An arginine on a surface loop marks the binding site on the target, a RidA family protein from Streptomyces laurentii. It lies between an alanine-rich helix and a neighbouring proline and glutamate, and offers both a positive charge and a long hydrocarbon stem. The binder is a 67-residue minibinder that presents two helices to this surface.

Target sequence: MTAKISRINPERLHQTPGYHHITVVEAGRTAYLAGQCPLDQEGGLVGPDSVDAQLDQIVANALTALAAVGARPEHVVRSVIYVRSDDRDVLGAAWARLTASALGPAFTSASTLLGVAQLGFSGQLAEVDLTVALPD

Starting binder sequence: PTREEYIASETARYERTIQAVKEAGEEVVRKARESGDEEELREAKDFAEKALKAARKLLEDFLKKNQ

Here is the predicted structure of the unmutated complex.
């Protein structure tokens, strides 16, 4: 029996570009993923100076982490997307690329998109933080 | 790097990403099969197929753009 996840957009809140204002999870096991970074298996930065290449690596890393706990993107109940940029067009493009990727269903839950001044690894341009309601 | 070196390097990166996505999909399917839940297995297989297709499309789009 899988965890029940409800996604709610009240009529009196603004229309969203794919996420839901509210994601409700019934009792069950929750996995908190570490922020997924654009590093390869050896810890080397992928795609220096390319947000798109870094997002592609993050998608692969996030799918790997989800698979390790038997989860799929549809089981994600909260996401935070960090992009190292003060340019809203860069943020919008990052959102578009993530939502179009294999990780896309993760961004139908409660989601936050932020531009930030810096991230933790040298040359890092993006990071994605996911909270997961595990299937039984 | 030369254009040829750039294309080769990026192709290799996409192929590594494709392999990682393939392995993630296989792991999700394996765990769903072990659960004994037929609906979970169906959903896991559908996800694995779609995820791999999306990863391969990224490489296809890159190669078309850089012909």
């Amino acid at each position: 029996m899988t965890a029940k996840i409800s996604r709610i957009n009240p009529e009196r809140l603004h229309q969203t570009p794919g996420y839901h204002h509210i994601t409700v999870v019934e009792a069950g096991r929750t996995a908190y993923l570490a922020g997924q970074c654009p590093l390869d298996q050896e810890g080397g930065l992928v795609g220096p100076d390319s947000v798109d290449a870094q997002l592609d690596q993050i998608v692969a890393n996030a799918l790997t982490a989800l698979a390790a706990v038997g989860a799929r993107p549809e089981h994600v109940v909260r996401s935070v997307i960090y992009v190292r940029s003060d340019d809203r067009d860069v943020l919008g493009a990052a959102w578009a690329r993530l939502t179009a990727s294999a990780l896309g269903p993760a961004f139908t839950s409660a989601s936050t998109l932020l531009g930030v001044a810096q991230l933790g690894f040298s040359g890092q341009l993006a990071e994605v933080d996911l909270t997961v309601a595990l299937p039984d | 790097p030369t254009r040829e070196e750039y294309i080769a390097s990026e192709t290799a990166r996409y192929e590594r990403t494709i392999q990682a996505v393939k392995e993630a999909g296989e792991e999700v399917v394996r765990k769903a099969r072990e659960s004994g839940d037929e609906e979970e297995l169906r959903e896991a297989k559908d996800f694995a197929e779609k995820a791999l297709k999306a990863a391969r499309k990224l490489l296809e789009d890159f190669l078309k753009k850089n012909q």

All structures and outcomes described here come from computation, and none has been measured experimentally.

In the starting model, the binder's first helix runs along the target's Ala60, Leu63 and Ala67. From the second helix, Glu40 and Glu43 form salt bridges with the target's Arg72, while Phe47 rests against the target's Leu63, Arg72 and Pro73. Every mutation is in the binder, and each mutant is made from and compared with the running best, initially the starting design.

## Mutant 1: position 47

With p.Phe47Glu, predicted affinity decreases sharply. The original ring covers the target's Leu63, Arg72 and Pro73, whereas the mutant cannot be placed reliably on the target. Glutamate could in principle pair with the arginine, but this largely nonpolar patch probably needs a broad hydrophobic side chain more than another charge.

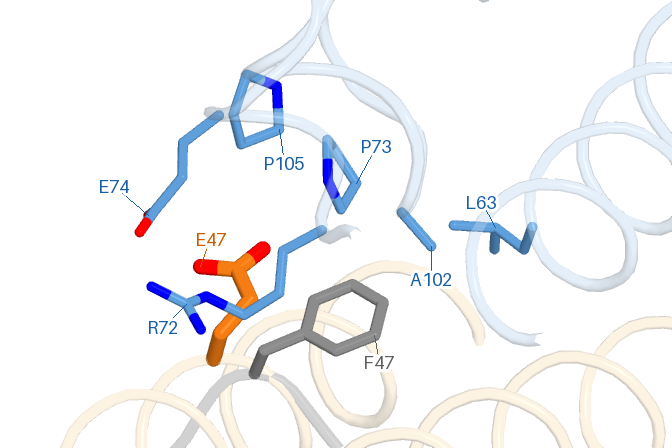
The site of p.Phe47Glu near the target's Leu63, Arg72 and Pro73, with the old side chain gray, the new one orange and target residues blue. Dashes in these pictures mark polar contacts in a single prediction; a bond that most other predictions lack is treated as absent in the text.

## Mutant 2: position 40

The mutation p.Glu40Asp is predicted to be advantageous and enters the running best. Both acids form a salt bridge with the target's Arg72, so the contacts do not explain the gain. Aspartate is one methylene shorter and may hold the same charge in place with less loss of flexibility.

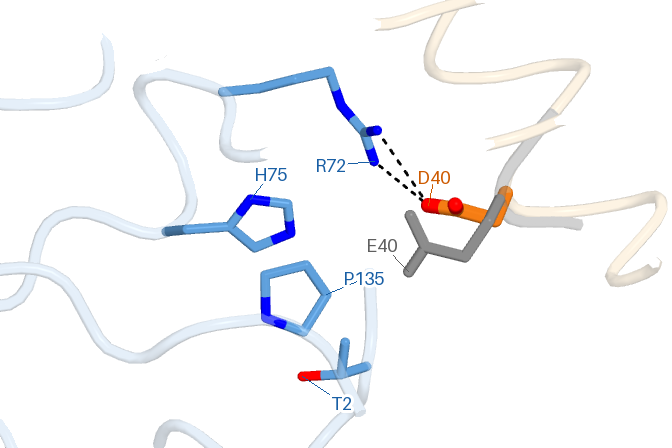
The binder's p.Glu40Asp beside the target's Thr2, Arg72 and His75.

## Mutant 3: position 27

Predicted affinity is essentially unchanged by p.Glu27Arg. Glutamate leans on the target's Ala67, while arginine contacts both Ala67 and Ala68 and hydrogen bonds to their backbones. However, the binder's Lys31 loses its own bond to the Ala68 backbone. One donor seems simply to replace another, and the running best keeps Glu27.

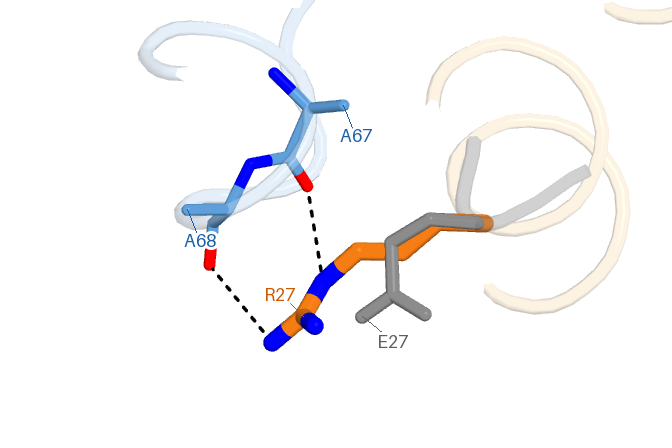
The mutation p.Glu27Arg with the target's Ala67 and Ala68.

## Mutant 4: position 44

A mutant carrying p.Ala44Trp is predicted to bind far worse. Alanine only grazes the target's Arg72, and with tryptophan no dependable binding arrangement emerges. A light contact need not mean spare room: the large indole probably crowds the loop bearing the arginine.

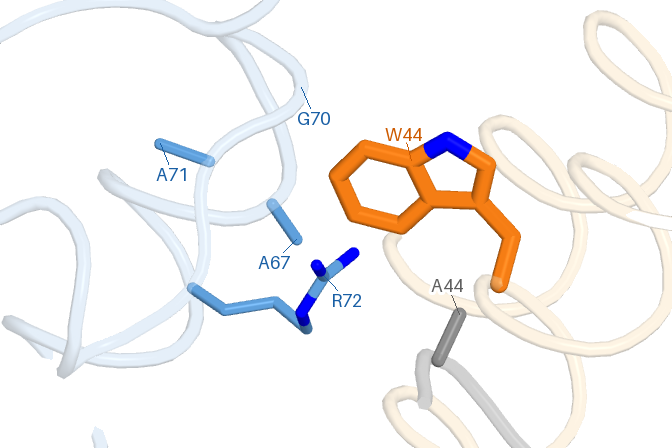
Position 44 in p.Ala44Trp, facing the target's Gly70, Ala71 and Arg72.

## Mutant 5: positions 24 and 47

The modelled interface deteriorates severely when p.Ala24Val and p.Phe47Leu are combined. Both original residues touch the target's Leu63, and the double mutant has no well-defined position on the target. Valine may crowd that leucine, or the new leucine may cover too little of the patch beneath the former ring. The two effects cannot be separated.

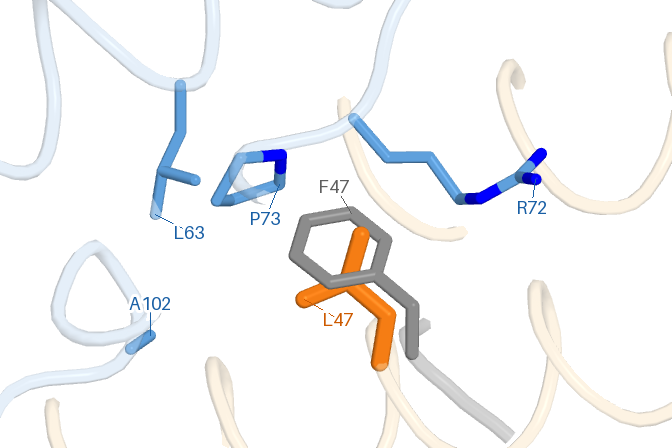
The p.Phe47Leu mutation among the target's Leu63, Arg72, Pro73 and Ala102.

## Mutant 6: position 51

The mutation p.Ala51His is predicted to be highly damaging. Alanine lies just within reach of the target's Leu63 and Ala102, and histidine leaves the complex too uncertain for contacts to be assigned. A bulky, polar ring plausibly fits poorly where the second helix approaches these nonpolar residues.

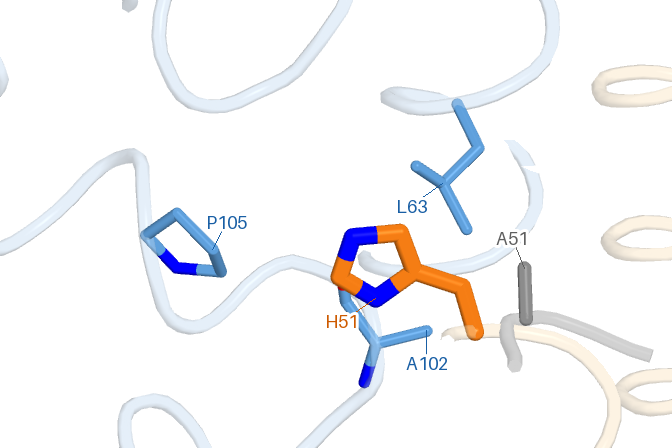
The site of p.Ala51His, with the target's Leu63, Ala102 and Pro105.

## Mutant 7: positions 13 and 14

Predicted affinity is much lower with p.Arg13Phe and p.Tyr14Lys. In the running best, Arg13 lies against the target's Val46, and Tyr14 contacts and hydrogen bonds to the target's Asp56. Phenylalanine beside valine and lysine beside aspartate look chemically reasonable, yet the mutant yields no credible placement. Which mutation is responsible remains unknown.

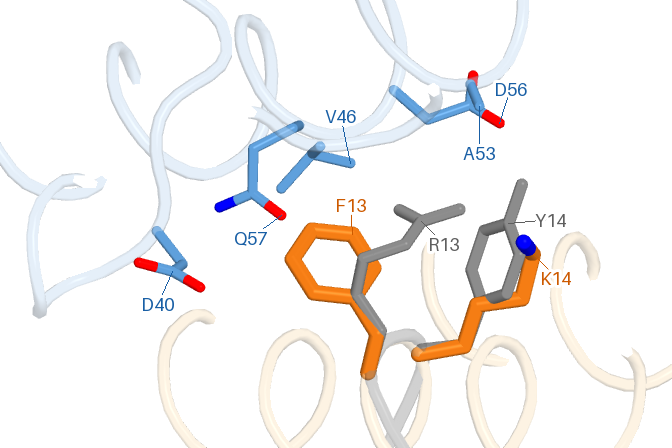
The p.Arg13Phe and p.Tyr14Lys mutant superimposed on the earlier design's pose, near the target's Val46, Ala53 and Asp56.

## Mutant 8: position 44

Introducing p.Ala44Glu causes a large decrease in predicted affinity. The alanine's faint contact with the target's Arg72 gives way to an unresolved complex, although the new charge complements the arginine. Taken with the tryptophan result, this suggests limited space. Repulsion from the binder's Asp40 and Glu43 could add to the cost.

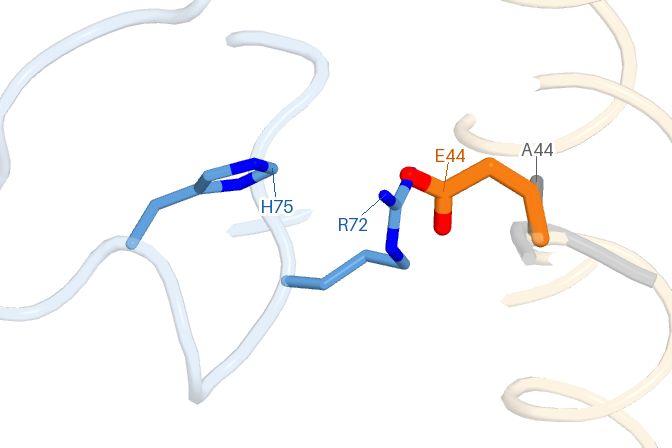
The p.Ala44Glu mutant overlaid on the earlier design's pose, beside the target's Arg72 and His75.

## Mutant 9: positions 14 and 28

Together, p.Tyr14Arg and p.Val28Ile are predicted to be very damaging. Tyr14 engages the target's Asp56 and Val28 fits against the target's Ala67 and Arg72, but the mutant's contacts cannot be established. Losing the aromatic ring may matter, as may adding a carbon at a snug position, and neither mutation is tested alone.

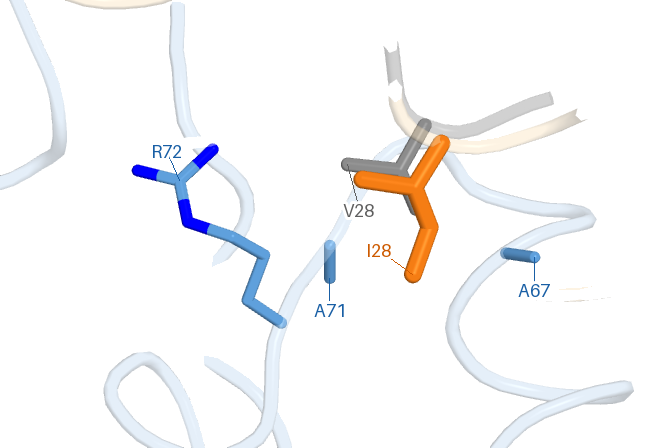
The p.Val28Ile mutation next to the target's Ala67, Ala71 and Arg72.

## Mutant 10: positions 27 and 44

The combination of p.Glu27Lys and p.Ala44Val is predicted to bind much worse. The original residues meet the target's Ala67 and Arg72, respectively, and the mutant has no trustworthy docked structure. Since position 27 accepts a positively charged arginine while position 44 resists enlargement, the branched valine is the likelier cause, though this remains an inference.

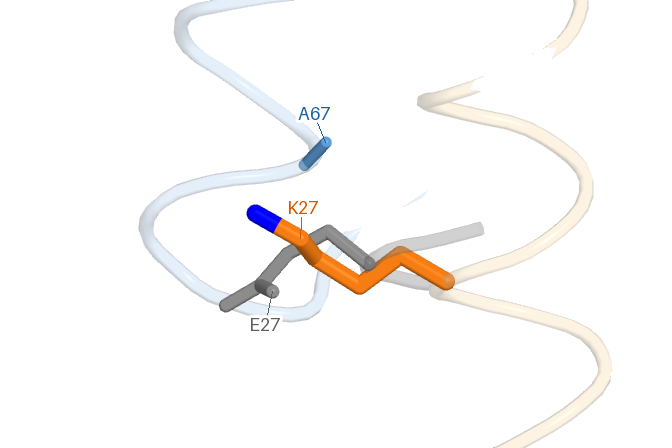
The binder's p.Glu27Lys alongside the target's Ala67.

## Mutant 11: positions 13 and 47

For p.Arg13Thr with p.Phe47Tyr, predicted affinity is far lower. Threonine scarcely reaches the target's Val46, on which arginine rests. Tyrosine keeps the contacts with the target's Arg72 and Pro73 but loses Leu63, perhaps because its hydroxyl shifts the ring toward a more polar setting. Either loss of nonpolar contact could contribute.

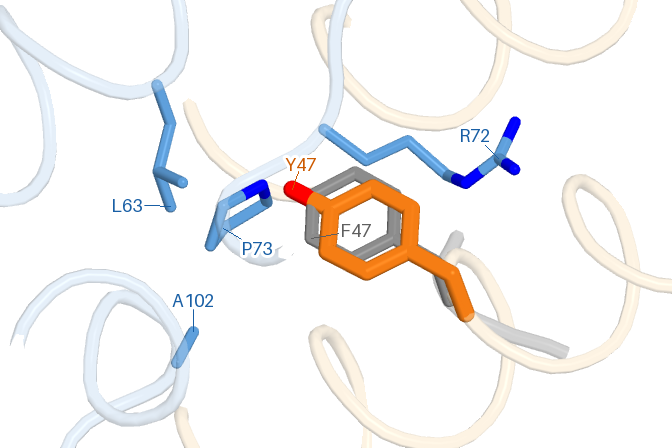
The p.Phe47Tyr mutation with the target's Leu63, Arg72, Pro73 and Ala102.

## Mutant 12: position 21

With p.Val21Met, the modelled interface deteriorates greatly. Methionine contacts the target's Ala60 and Leu63 just as valine does, but the binder's Tyr14 loses its hydrogen bond and packing with the target's Asp56. The longer side chain may displace the first helix, so that a locally acceptable substitution disturbs the fit elsewhere.

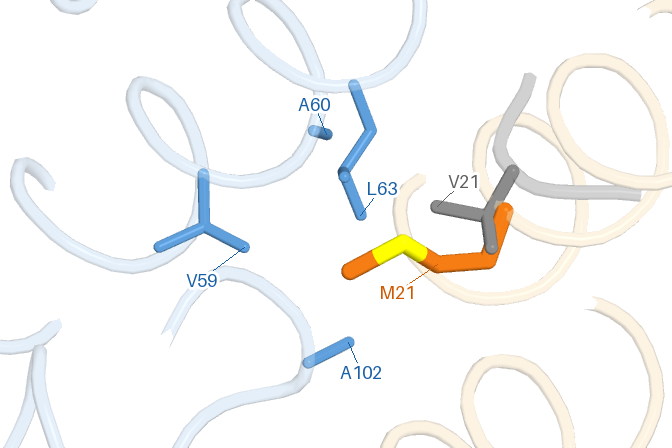
The site of p.Val21Met, surrounded by the target's Val59, Ala60, Leu63 and Ala102.

## Mutant 13: positions 43 and 44

Predicted affinity decreases steeply on combining p.Glu43Ser and p.Ala44Asp. Glu43 bridges to the target's Arg72, despite lying near the like-charged Glu74, and Ala44 brushes the same arginine. No reliable complex is obtained for the mutant. Moving the acid along by one residue probably sacrifices a salt bridge while crowding position 44, although the individual costs are unknown.

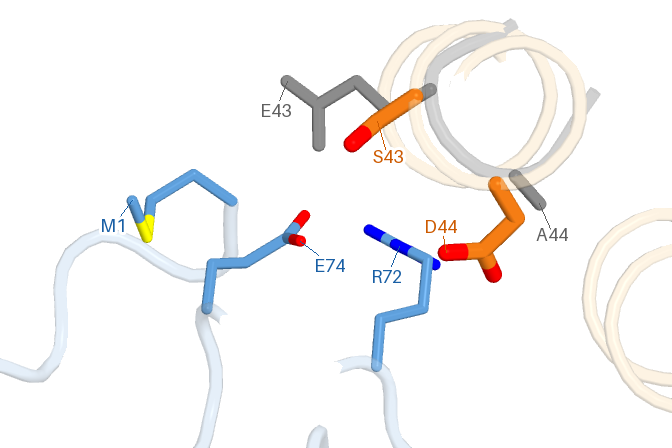
The p.Glu43Ser and p.Ala44Asp mutant placed on the earlier design's pose, with the target's Met1, Arg72 and Glu74.

## Mutant 14: position 47

The modelled interface improves with p.Phe47Trp, which joins Asp40 in the running best. Tryptophan retains the contacts with the target's Leu63, Arg72 and Pro73, and its wider ring probably covers them more fully.

The first helix also adjusts. The binder's Arg13 gains a salt bridge with the target's Asp56, while approaching the like-charged Arg97. The binder's Tyr14 releases Asp56, and its Thr17 leaves the target's Ala60. The tyrosine's bond is therefore dispensable here, possibly because Arg13 takes over its partner.

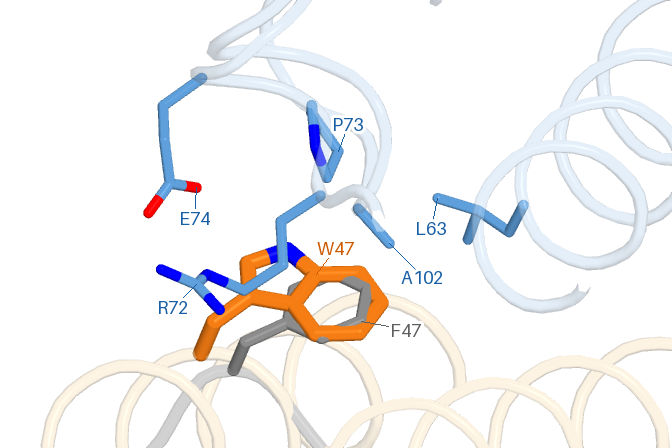
The p.Phe47Trp mutation amid the target's Leu63, Arg72, Pro73 and Ala102.

## Mutant 15: positions 37 and 43

A binder with p.Asp37Glu and p.Glu43Tyr is predicted to bind far worse. Asp37, in the binder's loop, has no persistent target contact, whereas Glu43 pairs with the target's Arg72. The mutant's placement is uncertain. Loss of the negative charge at position 43 is the more obvious explanation, but an effect on the loop cannot be excluded.

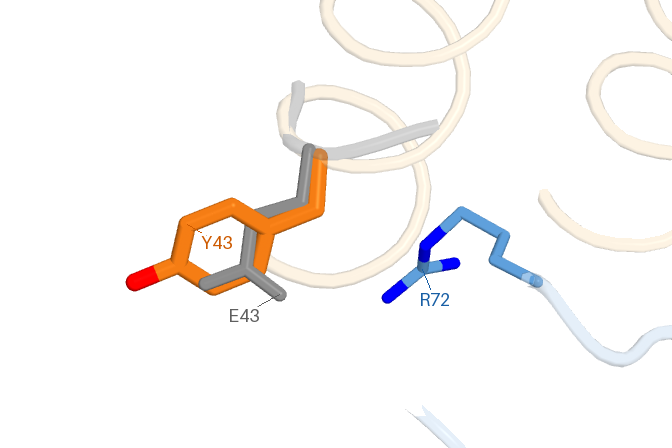
The binder's p.Glu43Tyr near the target's Arg72.

## Mutant 16: positions 43 and 58

The pair p.Glu43Asp and p.Leu58Ile makes predicted affinity much lower. Aspartate loses the salt bridge with the target's Arg72 yet stays close to the target's Glu74, keeping the repulsion without the attraction. Isoleucine, like leucine, only skims the target's Asp56 and Arg97. The contacts thus point to position 43, without isolating it: the shortening that suits position 40 appears to leave this acid out of reach.

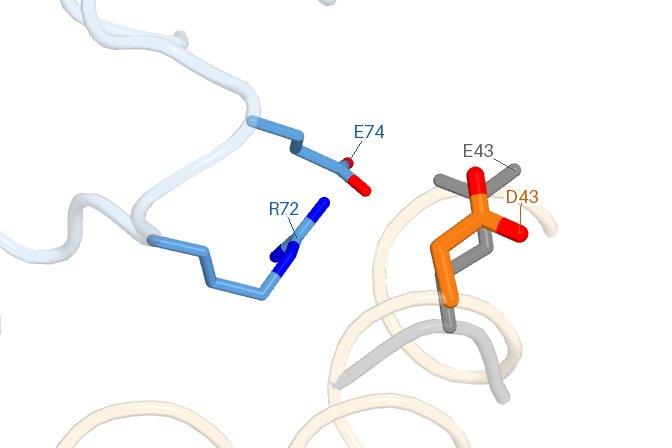
The p.Glu43Asp mutation with the target's Arg72 and Glu74.

## Mutant 17: positions 20 and 51

Predicted affinity increases with p.Ala20Val and p.Ala51Gly, and both are carried forward. Valine sits firmly against the target's Ala60, where alanine makes only marginal contact with Ala60 and Thr64. Glycine, like the alanine it replaces, barely meets the target's Ala102.

Elsewhere, the binder's Val21 trades the target's Leu63 for Ala102, and Trp47 gains a hydrogen bond to the Ala102 backbone. The binder's Lys31 adds a bond to the backbone of the target's Ala67 and leaves Gly70. Filling one gap while removing a methyl group may let the helices settle more closely, but neither mutation can be credited alone.

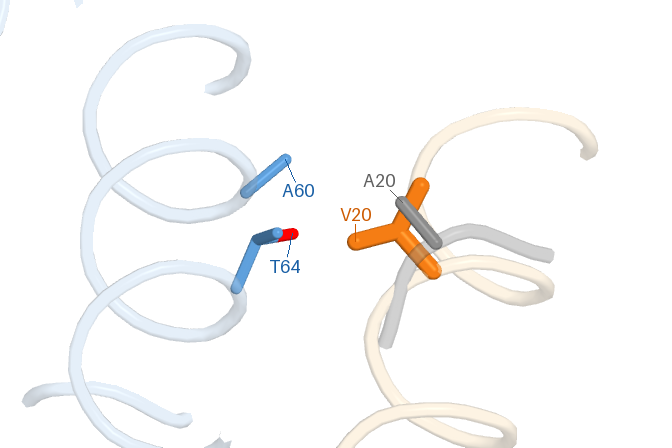
The p.Ala20Val mutation facing the target's Ala60 and Thr64.

## The resulting design

The best design overall carries p.Ala20Val, p.Glu40Asp, p.Phe47Trp and p.Ala51Gly. It is predicted to bind far better than the starting design, and its interface is modelled with confidence.

Final binder sequence: PTREEYIASETARYERTIQVVKEAGEEVVRKARESGDEEDLREAKDWAEKGLKAARKLLEDFLKKNQ

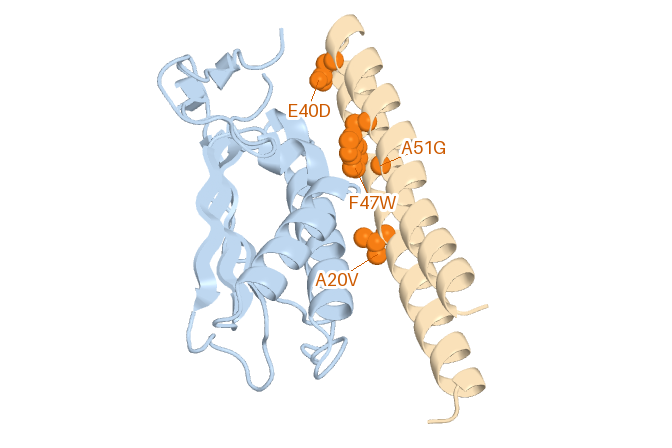
The whole final complex, with the target pale blue, the binder pale orange and side chains that differ from the start as orange spheres.

The predictions favor a binder built around the target's Arg72 and the adjoining nonpolar patch. Binder position 47 does best with tryptophan, which spans the target's Leu63, Arg72 and Pro73 and can bond to the Ala102 backbone. Two acids of different lengths, Asp40 and Glu43, hold the arginine, with a small alanine beside them at position 44.

Along the first helix, the models favor compact hydrophobic residues: Val20 against the target's Ala60, Val21 against Ala102, Ala24 against Leu63 and Val28 against Ala67 and Arg72. Polar contacts flank this strip. At one end the binder's Arg13 and Tyr14 engage the target's Asp56 and Arg97, respectively, and at the other its Lys31 bonds to the backbone of the target's Ala67 and Ala68. Position 27 accepts glutamate or arginine.

The predictions argue against an acid at position 47, methionine at 21, anything larger than alanine at 44, and bulk at 51, where glycine serves in the best design. On the less direct evidence of double mutants, they also discourage shortening or neutralizing Glu43.